# A helical minibinder for the molybdopterin synthase sulfur carrier

Our target was the sulfur carrier subunit of molybdopterin synthase from Chloroflexota, a protein that delivers sulfur during molybdenum cofactor synthesis. The site lay across its strands and neighbouring loops, where nonpolar side chains sat among charged and polar ones.

The target sequence: MQGDDRAFVTLRLPATLSTFSSGKGQIALRADTIKELLAEVKQQYPQLWERLCDEQGSLRPDVKMFVDNEVITGYQDMELTSGQEVIVLPAITPRS

The starting design, an 88-residue minibinder: QSRRSRKARFLLDIFERAFEAENERIFRDYINVGRRKVRDVEGMSPEEIRELIRKLERLIRRVENPDRRDAFRRLRRRLERILRRAEQ

Co-folded model of the target and the binder:
């Protein structure tokens, strides 16, 4: 509220992770970058964060993250703007 | 004919990943994203919508699970309705 001018974004979760966000399939967060988004997840939903990220704070290989219809490349630096949707989905392992 | 939009590429990828999903929960996660994104195809040309329809037709022929096939058929029908409105 006070002092938080960061972008208002929606993080949309697969059903298997909604347990770690109090049963919500999507959560609203304030963040101007993907790095900040993950830090907000860590602060507000630490168990969800542990399912998304490894100990180094990098996204685990069994999840994929998409912003506004684009797979994230170099995600820590990616800027966010209000109204954007960040979608988390389980990674698909082809041929295996 | 021109470059495929980001949304069209995303939806093609989502449909393929749904087809490849290891179990029904993962399938549903991907299909739900696809269904939500198809509701608003702003910025996609009629040709891109036709491309999505052709992709779904190919997946429908290959998928063996009838519930998955029905989900792909419903997506195809929605895209067909959207294409008709875009061509009016």
């Amino acid at each position: 509220m006070q002092g938080d001018d960061r972008a208002f974004v929606t993080l949309r979760l697969p059903a298997t992770l909604s347990t770690f966000s109090s049963g919500k399939g999507q959560i609203a967060l304030r963040a101007d970058t993907i790095k900040e988004l993950l830090a907000e997840v860590k602060q507000q939903y630490p168990q969800l964060w542990e399912r998304l990220c490894d100990e180094q704070g990098s996204l685990r290989p069994d999840v994929k993250m998409f912003v506004d219809n684009e797979v994230i490349t170099g995600y820590q630096d990616m800027e966010l703007t209000s109204g954007q949707e960040v979608i988390v989905l389980p990674a698909i392992t082809p041929r295996s | 004919q021109s470059r495929r939009s980001r949304k069209a590429r995303f939806l093609l990828d989502i449909f393929e990943r749904a087809f490849e999903a290891e179990n029904e929960r993962i399938f549903r996660d991907y299909i739900n994203v696809g269904r939500r994104k198809v509701r608003d195809v702003e910025g996609m040309s009629p040709e891109e919508i036709r491309e999505l329809i052709r992709k779904l037709e190919r997946l429908i022929r290959r998928v063996e699970n009838p519930d998955r096939r029905d989900a792909f058929r419903r997506l195809r029908r929605r895209l067909e309705r959207i294409l008709r409105r875009a061509e009016q």

All structures and outcomes here were computed by structure prediction, so real binding may differ.

At the start, two binder helices faced the site. On the first, Arg6, Phe10 and Arg17 met the target's Glu70, Phe66 and Ile92, respectively. On the second, Ile26, Tyr30 and Val33 lay along the target's stretch from Ile87 to Ile92, with Arg25, Asp29, Arg36 and Lys37 making contacts around them. Each mutant was made from the best design so far, the template, and compared with it.

## The target's strands and the first helix

We begin on the second helix with I26V/V33I, which was predicted to weaken binding. The binder's Val26 kept its contact with target Pro90 and added Ile92, while Ile33 kept Ile87 and Leu89 and added Arg12. Elsewhere, binder Asp29 gained target Pro90, but binder Arg17 lost Ile92. These contacts did not clearly explain the decline, and this mutant could not separate the two mutations.

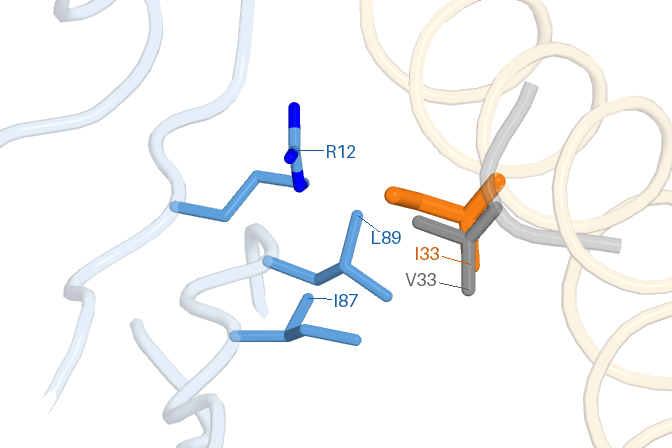
V33I, with the old side chain gray, the new one orange, and target Arg12, Ile87 and Leu89 blue. Dashes in these pictures mark polar contacts in a single prediction; only those that persist from model to model count as bonds in the text.

With F10Y/R17Y/R36W, predicted binding was greatly reduced. In the template, Phe10 had rested against target Phe66 and Asn69, Arg17 against Ile92, and Arg36 had formed a salt bridge with Glu85. The mutant could not be placed reliably on the target. Its new aromatic side chains may have fitted poorly, but none could be singled out.

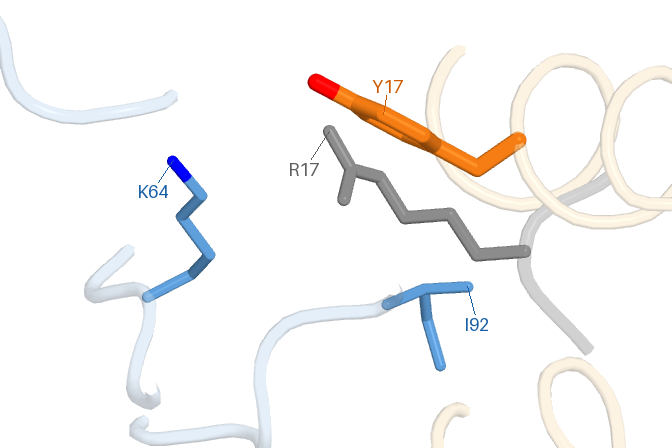
R17Y, laid onto the template's pose, with target Lys64 and Ile92.

R17D, a charge reversal on the first helix, was predicted to strengthen binding. Like the arginine, the binder's Asp17 touched target Ile92, but it also formed a salt bridge with Lys64. The likely lesson was that a lysine on the target is better met by an acid than by another positive charge. This mutant became the template.

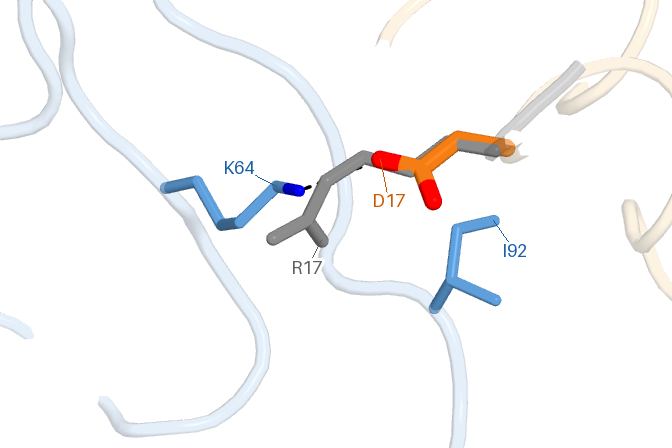
R17D beside target Lys64 and Ile92.

## The polar rim

Next came D29I/R36G on the second helix, and it was expected to hurt badly. The binder's Asp29 had lain against target Pro14 and hydrogen-bonded to the backbone of Ala15, while Arg36 had paired with Glu85. No dependable complex emerged. Neither new side chain could make those polar bonds, and glycine tends to destabilize helices, so either mutation may have contributed.

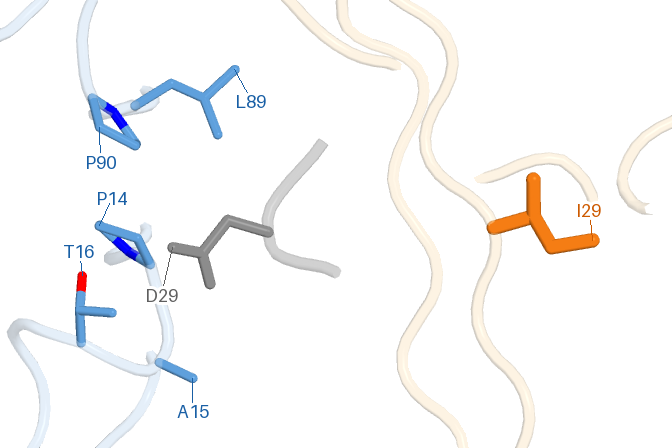
D29I, laid onto the template's pose, with target Pro14, Ala15, Thr16 and Pro90.

Predicted binding was reduced by D29E. The binder's Glu29 retained the charge, the contact with target Pro14 and the hydrogen bond to the Ala15 backbone, and it now also leaned on Ala15. No lost contact accounted for the result. Perhaps the longer, more flexible side chain was costlier to hold in place.

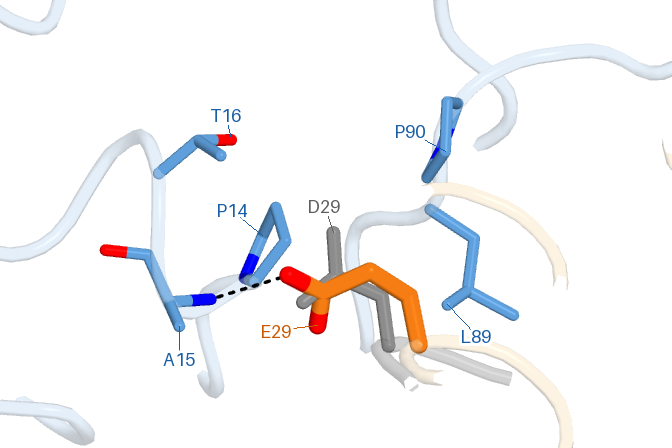
D29E near target Pro14, Ala15 and Thr16.

On the first helix, R6L/F10L/E20S was predicted to weaken binding sharply. The template's Arg6 and Glu20 had made salt bridges with target Glu70 and Arg95, and Phe10 had met Phe66 and Asn69. The mutant's position was too uncertain to read new contacts. It gave up both charges and an aromatic ring at once, leaving their separate costs unknown.

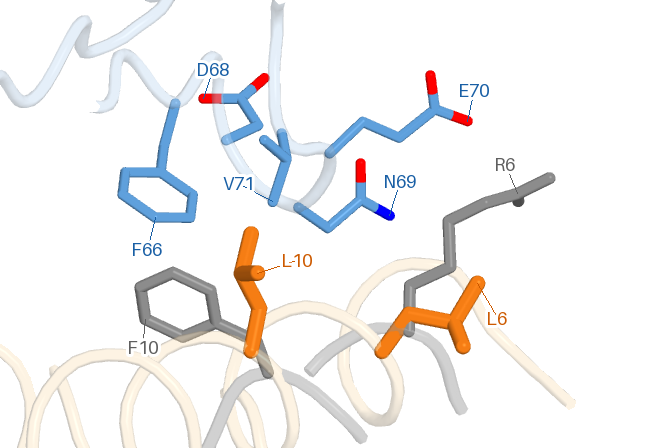
R6L/F10L with target Phe66, Asp68, Asn69 and Glu70.

The pair R25Q/A86V was expected to help. On the binder's second helix, Gln25 touched target Thr16 just as the arginine had, while position 86, on the fourth helix, had no lasting target contact before or after. A neutral amide may suit a threonine neighbour, but the contacts did not explain the gain or assign it to either mutation. Both were carried forward.

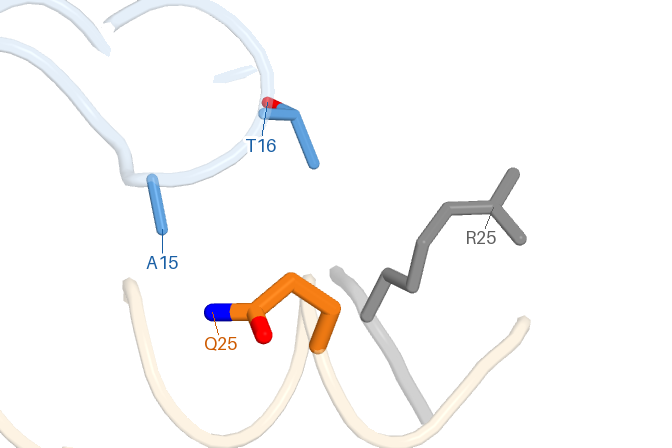
R25Q next to target Ala15 and Thr16.

On this new template, K7L reduced predicted binding. Position 7, on the binder's first helix, touched target Asn69 whether it was a charged lysine or a nonpolar leucine. The differences lay elsewhere: binder Gln25 lost target Thr16, and binder Lys37 lost its hydrogen bond to the Asp68 backbone. A small shift of the whole binder may have been responsible, and the template kept its lysine.

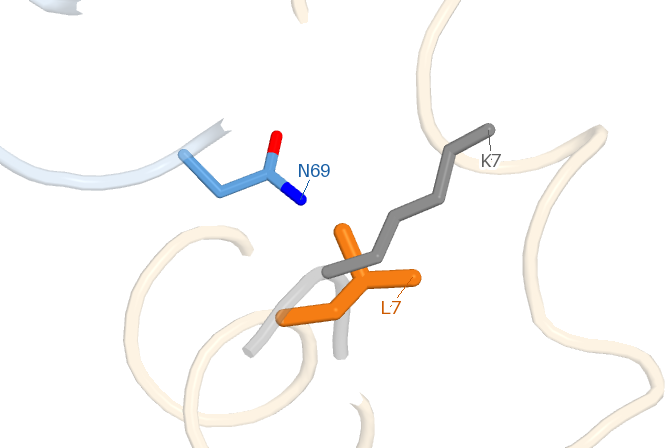
K7L beside target Asn69.

## Along the second helix

When I26V was tried alone, predicted binding was essentially unchanged. The binder's valine rested on target Pro90 as isoleucine had, so the extra carbon seemed to matter little, and Ile26 stayed. Looking back, this pointed to V33I as the likelier liability in the first mutant, although the template had changed since then.

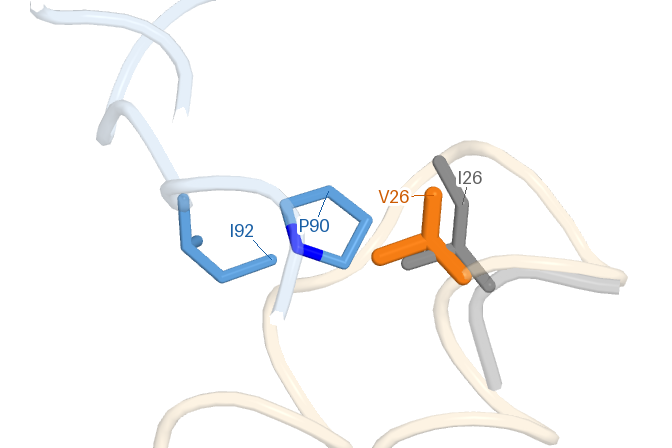
I26V with target Pro90 and Ile92.

Further along the helix, R36Y was predicted to weaken binding greatly. The binder's Arg36 had lain against target Arg12, despite their like charges, and had made a salt bridge with Glu85. With tyrosine, there was no trustworthy bound arrangement. Relieving the apparent repulsion was presumably worth less than keeping a long, flexible, positive side chain near Glu85.

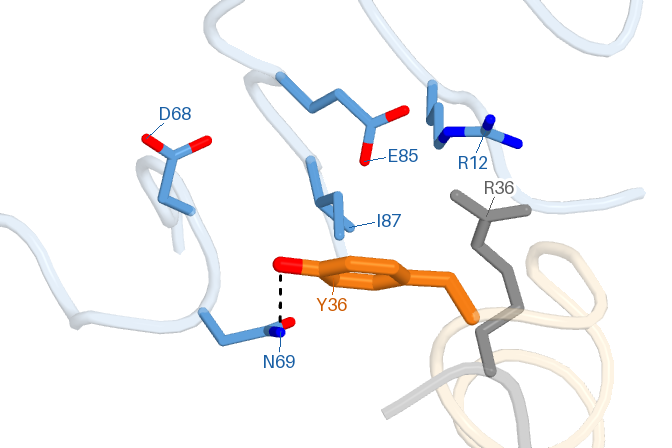
R36Y among target Arg12, Glu85 and Ile87.

Its neighbour K37F was expected to hurt. The binder's Lys37 had hydrogen-bonded to target Asn69 and the backbone of Asp68. Phenylalanine touched both, along with Ile87, but its ring could not supply those bonds. Binder Lys7 also lost Asn69 and Val33 lost Ile87, though Glu20 gained packing against target Arg95. Nonpolar contact seemed a poor exchange for hydrogen bonds at this polar loop.

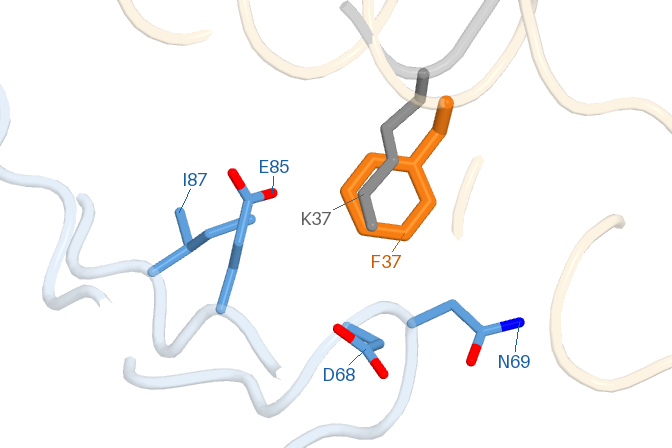
K37F with target Asp68, Asn69, Glu85 and Ile87.

Y30V brought a large reduction in predicted binding. The binder's Tyr30 had spread across target Leu89, Pro90 and Ile92 and hydrogen-bonded to the Pro90 backbone. The mutant could not be located on the target with any certainty. Valine has neither the broad ring nor the hydroxyl, so it probably sacrificed both nonpolar coverage and a polar anchor.

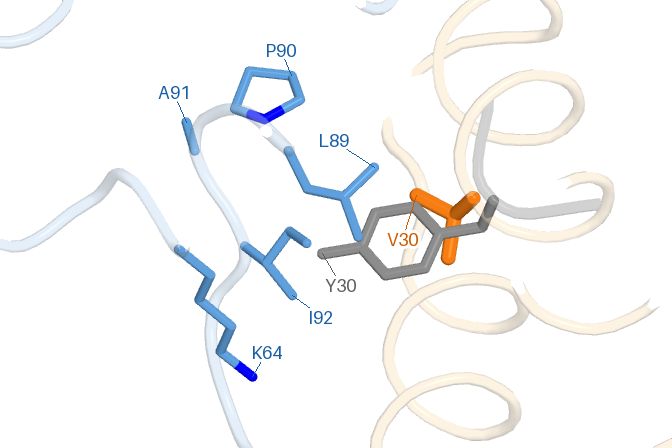
Y30V facing target Leu89, Pro90 and Ile92.

## Across both helices

The combination R6S/F10M/D29A was expected to hurt severely. It replaced the binder's arginine at target Glu70, its aromatic ring at Phe66 and Asn69, and its aspartate at Pro14 and Ala15. The modelled complex was too uncertain to interpret. Each position had been altered in an earlier unfavorable mutant, but their shares here could not be separated.

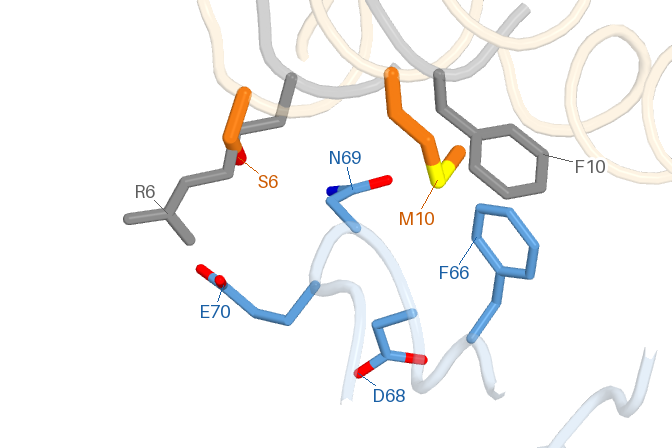
R6S/F10M with target Phe66, Asp68, Asn69 and Glu70.

For D17P/I26L, predicted binding was much reduced. The binder's Pro17 still touched target Ile92 but lost the salt bridge to Lys64, while Leu26 kept Pro90 and added Ile92. Proline also lacks the backbone hydrogen that a helix uses for bonding, which made it the more plausible culprit, though it was never tested alone.

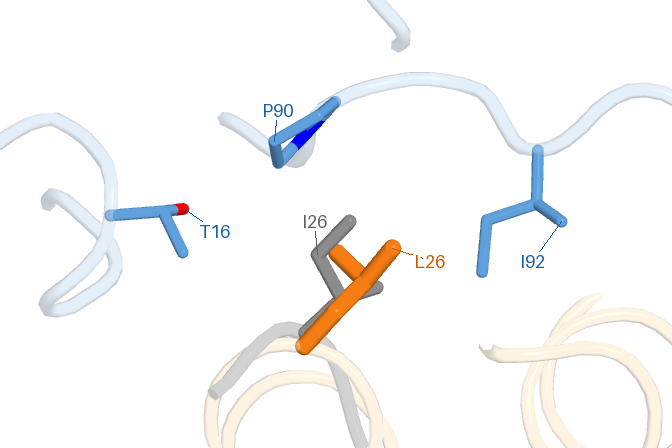
I26L near target Thr16, Pro90 and Ile92.

Then came F10Y/I14A/Y30K, predicted to weaken binding by a wide margin. The template's Phe10 had met target Phe66 and Asn69, Ile14 had only grazed Leu89, and Tyr30 had covered the patch around Pro90. No reliable placement was found for the mutant. Putting lysine's charge on that nonpolar patch was probably costly, although the added hydroxyl at position 10 or the smaller side chain at 14 may also have mattered.

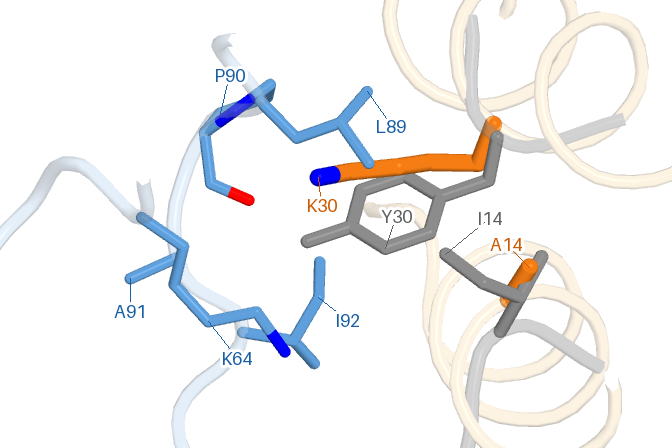
I14A/Y30K, laid onto the template's pose, with target Leu89, Pro90 and Ile92.

With K7L/V33M/E51V, predicted binding was improved. The binder's Met33 kept target Ile87 and Leu89 and reached Arg12. Leu7 now only brushed Asn69, and position 51, on the third helix, had no stable target contact in either form. Binder Phe10 gained Ile87, while Asp29 gained Pro90 and moved its hydrogen bond from the Ala15 backbone to Thr16. Binder Lys37 lost its bond to the Asp68 backbone.

Because K7L alone had been unfavorable, Met33 was a plausible source of the gain, though no mutant isolated it. Isoleucine there had also reached Arg12, so any advantage might lie in methionine's flexible, unbranched shape. All three mutations were kept.

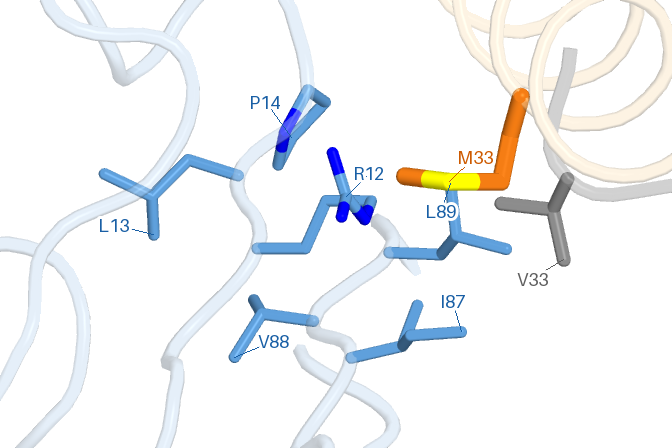
V33M among target Arg12, Ile87 and Leu89.

## The whole interface

The best design overall carried K7L/R17D/R25Q/V33M/E51V/A86V. Its predicted binding was greatly improved over the start, and its interface was modelled with confidence.

Its sequence: QSRRSRLARFLLDIFEDAFEAENEQIFRDYINMGRRKVRDVEGMSPEEIRVLIRKLERLIRRVENPDRRDAFRRLRRRLERILRRVEQ

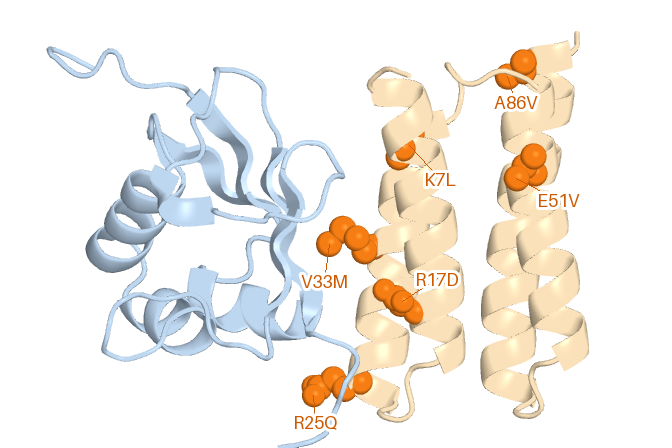
The final complex, with the target pale blue, the binder pale orange, and side chains that differ from the start as orange spheres.

So what did this target want from a binder? At the centre, the predictions favored Tyr30, covering target Leu89, Pro90 and Ile92 while bonding to the backbone. Beside it, binder position 26 accepted isoleucine or valine, and the best design placed methionine at 33, over target Ile87 and Leu89. The binder's Phe10 looked worth keeping against target Phe66, although it was only ever changed alongside other residues.

Around that centre, the predictions favored matched polar side chains on the binder: aspartate at 17 for target Lys64, aspartate over glutamate at 29 near Ala15 and Thr16, arginine at 36 near Arg12 and Glu85, and lysine at 37 for Asn69 and Glu85. They argued against trading those last two charges for aromatic rings, against shrinking Tyr30 and, less directly, against putting proline in the first helix.